Shaping a minibinder against diacetyl reductase

An isoleucine stands out on one surface loop of diacetyl reductase [(S)-acetoin forming], our target from the Terrabacteria group. A 63-residue minibinder starts out nestled around it, with its strands reaching across to neighbouring helices. All structures and outcomes here come from computation, not experiment.

Target sequence: MGLLDGKVAIITGGAKGMGEFHSRKLAEEGAKVVIGDLDAENGERVAKEIGGDQAVFAELDVTDPDSWERVVQEAKEAFGTIDILVNNAGLAGAITGLLDIEEDLYKKIIDINQNGIFYGMRAVLPTMIEKNEGSIINISSLAGLRHDITVNPAYTASKFAIRGLTKQAAYEFADKNIRVNAVLPGAILTPMAEATLTKEQIDDVSQNLLPMQRFAQPEEVSEVIVFLASDKASYVSGSDYVVDGARATINK

Starting binder: MEETTRRYLERALARLGVRRYEIEFQRKEYEGRPILVTAIKALDDDGNITPAYFAITDLDESY

The two are predicted to dock like this:
């Protein structure tokens, strides 16, 4: 019935924020969902609300290869396989420049955003290779396509690197029927954004910076992930999927 | 933090050729987490806003 019927997905950072929307949307499309996160309270809540026969929470530190090994085992025990990996976990950090960013913060952001994707792909690929089938979706950002003055050097470096890792993996495992793509969101009206920005601030950005005159809803990113995860995207691999309402089409 | 961020943003805006701008920091809370909203309004010679940005920073994730 849904696009992901019979598929098993691991979603990192899936307990809250954008990841929660992705977890719920993939489940709505018929996937069995493993919600991988450090936030056990929200992860268990989301899993329960989706339904215990369709979702489980698994504690996941994306920077820890042993944590990944446990989550892969838990996914197989709960649902028998792994078909989809959504590498969504990430850390933005403070806005700062190259000379001001603290080294510990730089390393932490690289470890979560970049190395976490590396570890995640390494963890699921043996299963996907054995079954000759898989789809990996890596969440980058518009900041991974071009420099954005409202981020920091570690975030920028990591989001560019995700696109490179995507292309390497897509090429390397294409003959195993494994597809790997990146999604690059722009301005998304998350619950945190809606709660912390005034209506005037949202309207100002919408009217002055966004060609579509509005923010995207979180589900509009989720829909792209569902397509890339599904058999409808059977020849789609190695590409960047910008979800920004045409924002990045000009230098402004 | 905010002063360092302001100086960085001022340098970045200058390199973009933006001579008139406003930078505002607003401290908020979301689900028990401290949030910093950084609002940047750039004004061209005609007084139009371009570029204008908002960034939302989870301060617990910035250390």
């Amino acid at each position: 019935m849904g696009l992901l019927d019979g598929k098993v997905a691991i979603i990192t950072g899936g307990a809250k924020g954008m990841g929660e929307f992705h977890s719920r949307k993939l489940a709505e499309e018929g996937a069995k969902v493993v919600i991988g996160d450090l936030d056990a309270e929200n992860g268990e809540r989301v899993a329960k609300e989706i339904g215990g026969d369709q979702a489980v929470f698994a504690e996941l530190d994306v920077t820890d290869p042993d944590s990944w090994e446990r989550v892969v085992q838990e996914a197989k025990e709960a649902f028998g396989t792994i078909d989809i990996l959504v590498n969504n976990a990430g850390l933005a950090g403070a806005i700062t420049g190259l000379l001001d960013i603290e080294e510990d913060l730089y390393k932490k952001i690289i470890d979560i955003n970049q190395n976490g994707i590396f570890y995640g792909m390494r963890a699921v690929l043996p299963t996907m290779i054995e079954k000759n089938e898989g789809s990996i979706i890596n969440i980058s950002s518009l900041a991974g396509l071009r420099h954005d003055i409202t981020v920091n050097p570690a975030y920028t470096a990591s989001k560019f690197a995700i696109r490179g890792l995507t292309k390497q993996a897509a090429y390397e495992f294409a003959d195993k029927n494994i597809r790997v793509n990146a999604v690059l969101p722009g301005a998304i009206l998350t619950p945190m954004a809606e709660a912390t920005l005034t209506k005037e601030q949202i309207d100002d950005v919408s009217q002055n910076l966004l060609p579509m005159q509005r923010f995207a809803q979180p589900e509009e990113v989720s829909e792209v992930i569902v397509f890339l995860a599904s058999d409808k995207a059977s020849y789609v691999s190695g590409s960047d999927y910008v979800v920004d309402g045409a924002r990045a089409t000009i230098n402004k | 933090m905010e002063e360092t961020t302001r100086r960085y943003l001022e340098r970045a805006l200058a390199r973009l050729g933006v001579r008139r701008y406003e930078i505002e920091f607003q401290r908020k809370e979301y689900e028990g987490r401290p949030i910093l909203v950084t609002a940047i309004k750039a004004l061209d010679d005609d007084g139009n806003i371009t570029p204008a940005y908002f960034a939302i920073t989870d301060l617990d994730e910035s250390y």

Each design is made from the best one so far, called the reference, and compared with it.

What happens to binding when the binder carries lysine 41 to phenylalanine and alanine 55 to methionine? Result: it probably deteriorates. Lys41 only grazes the target's Asp204, and Phe41 finds no steady partner. Met55 lies against the target's Ile95 and Thr150, as alanine does. Elsewhere, binder Arg7 gains a salt bridge to target Asp100, while binder Val37 leaves target Thr196. Neither change can be blamed alone.

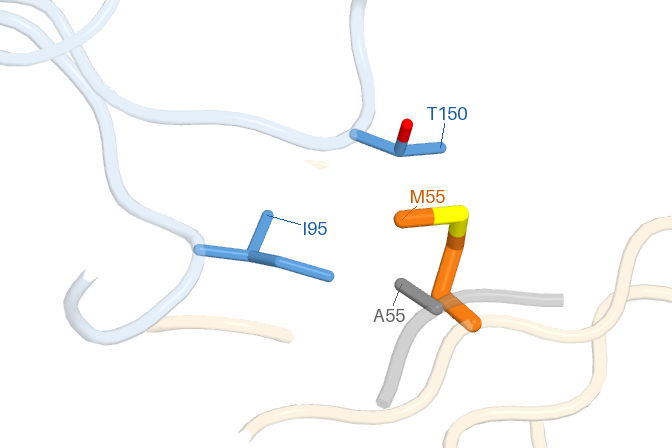
Alanine 55 to methionine beside Ile95 and Thr150, with the old side chain gray, the new one orange and target residues blue. These views use one predicted model apiece and draw its polar contacts as dashes; the discussion ignores those that don't recur across predictions.

Would a design with leucine 9 to arginine and alanine 55 to glutamine beat the reference? Result: probably not; it is predicted to fall far short. Both original side chains touch the target's Ile95, and the new design cannot be placed reliably. Crowding that greasy residue with larger, polar groups is a plausible cause.

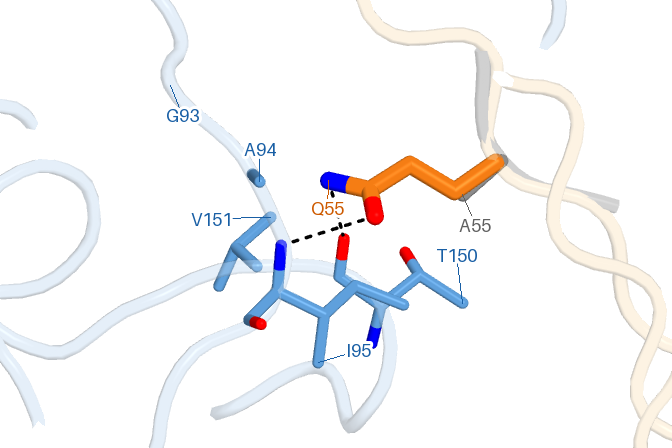
Alanine 55 to glutamine, with the target's Ala94, Ile95 and Thr150.

What happens to binding with glutamine 26 to alanine and tyrosine 30 to methionine? Result: it likely goes down. Ala26 cannot keep glutamine's hydrogen bond to the target's Gln201. The Tyr30 ring covers the target's Pro191, Met192 and Ala195, whereas Met30 shifts to Ala195 and Thr196. Binder Ile35 and Val37 also lose Thr196, and binder Tyr8 loses its hydrogen bond to the backbone of target Ile149.

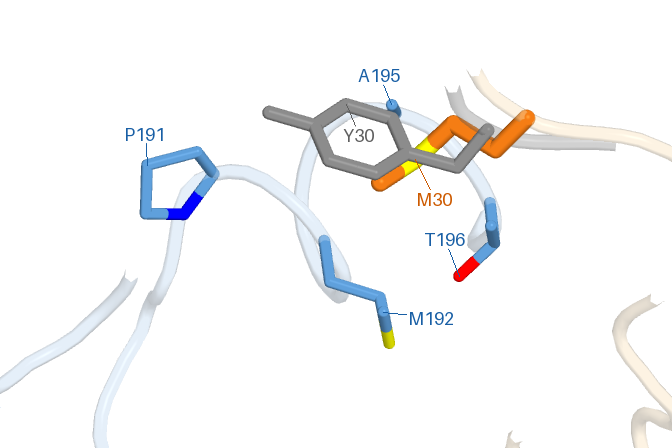
Tyrosine 30 to methionine, with the target's Pro191, Met192, Ala195 and Thr196.

What would you expect from tyrosine 30 to arginine? Result: expect weaker binding. No dependable pose emerges. The target's Pro191, Met192 and Ala195 form a nonpolar patch, which presumably suits a flat ring better than a flexible, charged chain.

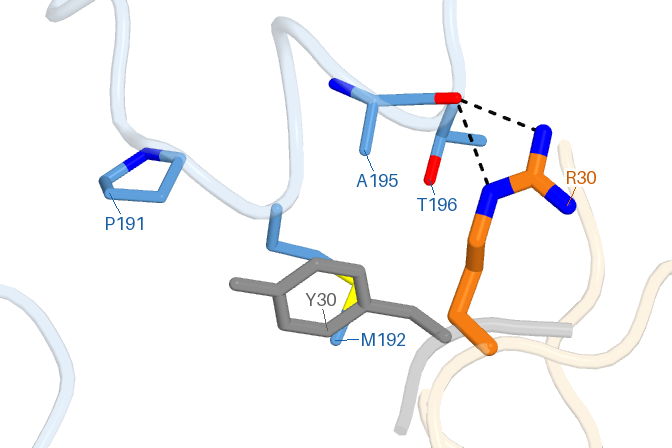
Tyrosine 30 to arginine near the target's Pro191, Met192 and Ala195.

Would isoleucine 49 to leucine improve our binder? Result: no, it is predicted to be a lateral move. Ile49 sits in a binder loop and just brushes the target's Asn208. Leu49 makes no lasting contact, so there seems little to lose.

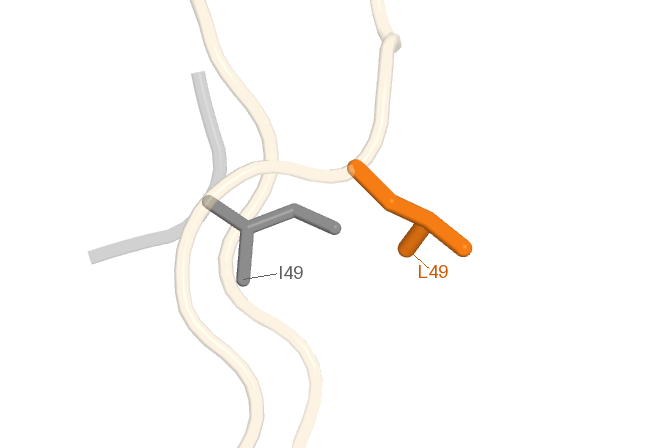
Isoleucine 49 to leucine, with the old binder laid onto the new pose and no target residue near enough to draw.

Do leucine 9 to aspartate and glutamate 61 to leucine make this a weaker binder? Result: yes, far weaker in the prediction. In the reference, Leu9 rests on the target's Ile95 and Glu61 on its Leu91; the new design has no trustworthy pose. Burying a charge against Ile95 would be costly, so position 9 is a suspect again, though again it changes with a partner.

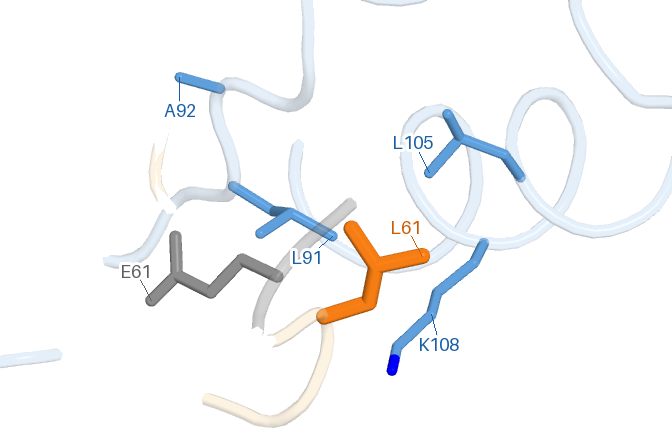
Glutamate 61 to leucine, with the target's Leu91, Leu105 and Lys108.

What happens to binding when the binder carries alanine 52 to tryptophan? Result: it probably stays level. Ala52, on the third strand, hardly reaches the target's Leu209, while the large indole leans on its Asp204 and Val205. Binder Tyr8 loses its hydrogen bond and binder Ala55 leaves target Thr150, which may cancel the gain.

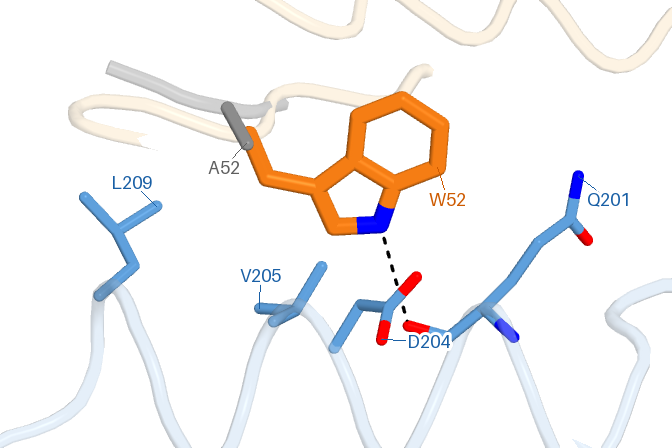
Alanine 52 to tryptophan, with the target's Asp204, Val205 and Leu209.

Would a design with tyrosine 8 to asparagine and tyrosine 30 to leucine beat the reference? Result: probably not; it would fall short. Tyr8, on the binder's helix, normally spans the target's Ile95, Thr96 and Gly97, and Tyr30 covers the Pro191 patch. With both rings gone the pose is uncertain, and their shares of the loss cannot be separated.

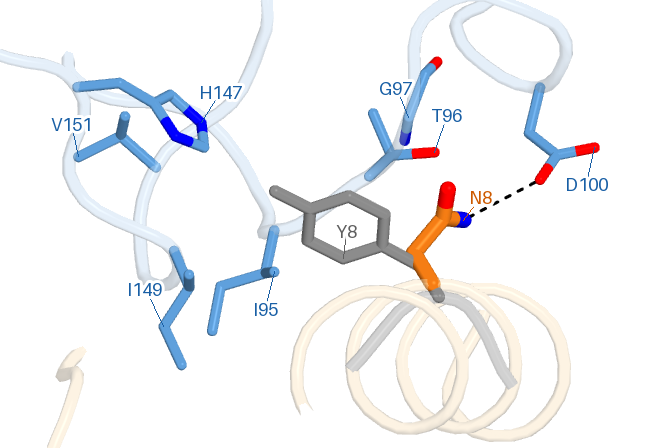
Tyrosine 8 to asparagine, with the target's Ile95, Thr96, Gly97 and Ile149.

What happens to binding with tyrosine 30 to phenylalanine? Result: it likely stays put. Phe30 keeps the target's Pro191, Met192 and Ala195, and the salt bridge from binder Arg7 to target Asp100 appears. The ring seems to do the work here, with the hydroxyl dispensable.

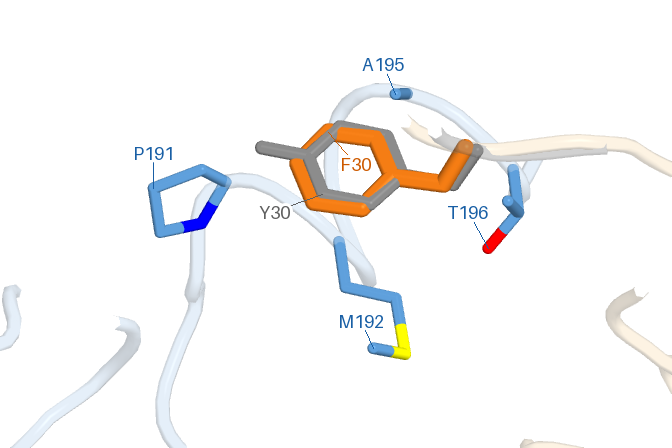
Tyrosine 30 to phenylalanine beside the target's Pro191, Met192 and Ala195.

What would you expect from tyrosine 8 to proline? Result: expect roughly unchanged binding. Pro8 still meets the target's Thr96 and Gly97 but gives up Ile95 and the hydrogen bond to Ile149, which binder Leu16 also stops touching. Perhaps in compensation, binder Thr4 gains a backbone hydrogen bond to Thr96 and Arg7 pairs with Asp100. That is surprising tolerance for a residue that usually strains helices.

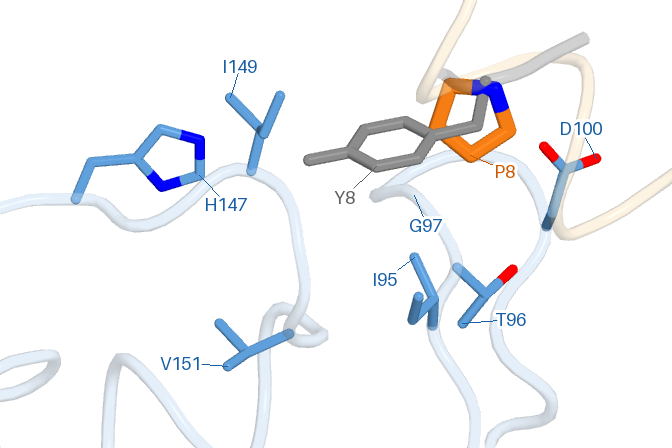
Tyrosine 8 to proline, with the target's Ile95, Thr96, Gly97 and Ile149.

Would alanine 52 to serine and phenylalanine 54 to lysine improve our binder? Result: no, the prediction is a sideways step. Phe54 touches the target's Leu197, Gln201 and Val205, and Lys54 keeps only Val205. Ser52 now reaches target Asp204, and binder Ile49 settles against target Asn208, possibly offsetting the missing ring.

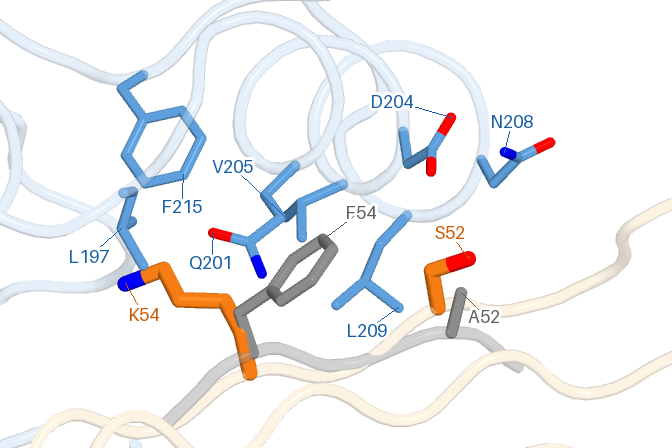
Phenylalanine 54 to lysine and alanine 52 to serine, with the target's Leu197, Gln201, Asp204 and Val205.

Does tyrosine 30 to methionine, on its own, make this a weaker binder? Result: yes, it is predicted to be weaker. Met30 again abandons the target's Pro191 and Met192 for Thr196, with the same losses at binder Tyr8, Ile35 and Val37. This change is therefore enough to explain the earlier setback alongside Ala26, and being nonpolar is apparently insufficient here.

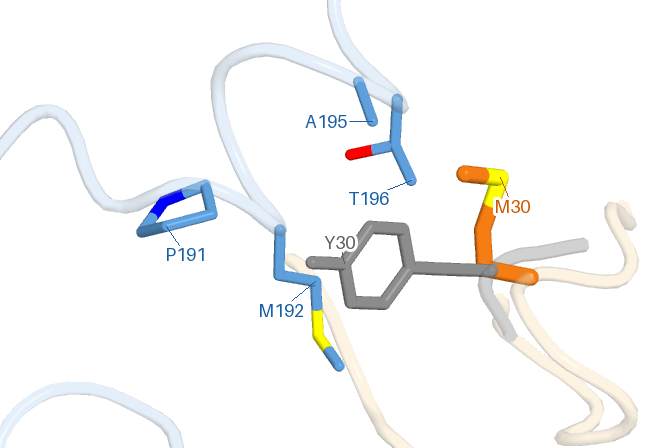
Tyrosine 30 to methionine alone, with the target's Pro191, Met192, Ala195 and Thr196.

What happens to binding when the binder carries threonine 4 to asparagine and glutamate 61 to isoleucine? Result: it probably holds steady. Asn4 touches the target's Asp100 as threonine does, while Ile61 lets go of its Leu91. Glu61 thus looks replaceable, which strengthens the suspicion that Asp9 drove the earlier large drop.

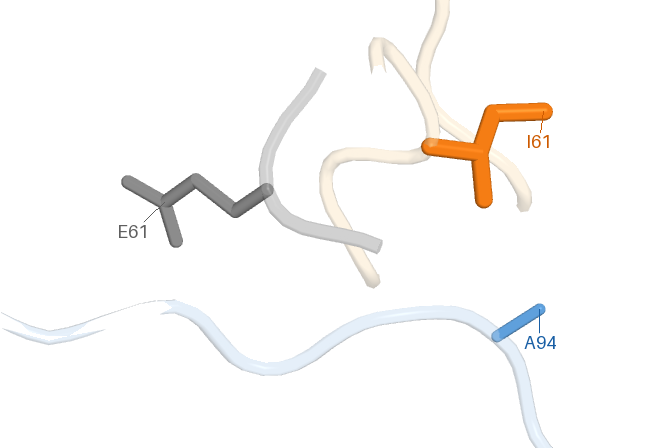
Glutamate 61 to isoleucine near the target's Ala94, with the old binder laid onto the new pose.

Would a design with phenylalanine 54 to tyrosine beat the reference? Result: most likely yes, and by a wide margin. Tyr54 keeps the target's Leu197 and Val205 and trades Gln201 for Phe215. Binder Ala39 now meets Gln201, Ile49 meets Asp204, and Lys41 forms a salt bridge with target Glu200. Against that, the Tyr8 hydrogen bond goes, binder Val37 leaves Leu197, and Ala55 leaves Thr150. No hydrogen bond from the new hydroxyl shows up, so the gain may come from the longer side chain reseating the strands. This design becomes the reference.

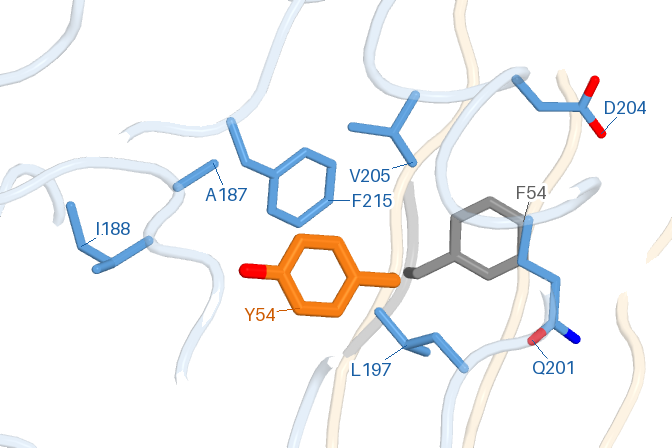
Phenylalanine 54 to tyrosine, with the target's Leu197, Gln201, Val205 and Phe215.

What happens to binding with proline 51 to arginine and serine 62 to leucine? Result: it likely goes up. Pro51 lies against the target's Asn208, Leu209 and Lys252, whereas Arg51 only skims Asn208 and Lys252. Leu62 gives up serine's hydrogen bond to the backbone of target Ala94, but keeps touching Gly93 and Ala94 and adds Leu105. Binder Tyr53 gains target Thr150, while Lys41 loses salt bridges to Glu200 and Asp204. The new leucine pairing is an appealing explanation, but neither change is tested alone. Both carry forward into the new reference.

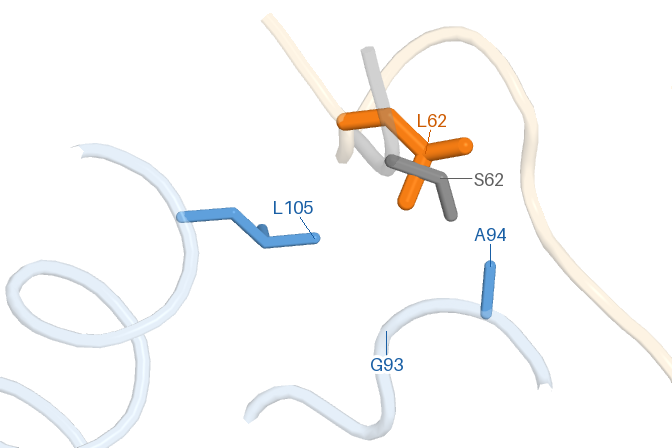
Serine 62 to leucine, with the target's Gly93, Ala94 and Leu105.

What would you expect from threonine 5 to glutamine? Result: expect much the same binding. Like threonine, Gln5 rests on the target's Ile95 and hydrogen bonds to its backbone. Elsewhere, binder Lys41 regains Asp204, Tyr8 leaves Thr96, and Tyr63 swaps a backbone hydrogen bond with target Lys108 for contact with Leu105. The reference keeps Thr5.

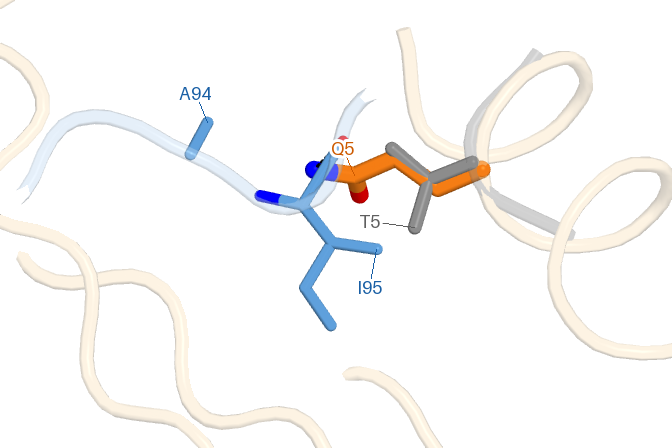
Threonine 5 to glutamine, with the target's Ala94 and Ile95.

The best design overall combines phenylalanine 54 to tyrosine, proline 51 to arginine and serine 62 to leucine. It is predicted to bind far better than the start, with a confidently modelled interface.

Final binder: MEETTRRYLERALARLGVRRYEIEFQRKEYEGRPILVTAIKALDDDGNITRAYYAITDLDELY

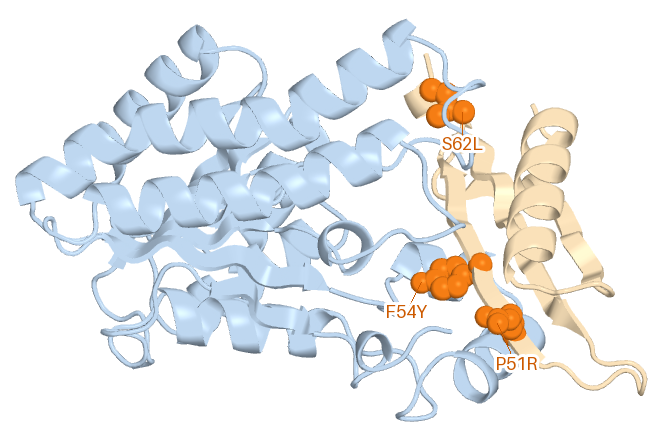
The whole final complex, with the target pale blue, the binder pale orange and side chains that differ from the start as orange spheres.

So what does this target want? The predictions favor tyrosine at binder position 54, where it finally lies among the target's Ala187, Leu197, Val205 and Phe215, and an aromatic ring at 30 over Pro191, Met192 and Ala195. Around the target's Ile95 they favor keeping leucine at 9, a small residue at 55 and a hydrogen-bonding side chain at 5, although the evidence for 9 and 55 comes from paired changes. Leucine at 62, reaching target Leu105, is favored in combination with arginine at 51. Positions 4, 8, 49, 52 and 61 each tolerate at least one substitution without a predicted gain. What the predictions warn against is losing the ring at 30, or placing charge or extra bulk beside Ile95.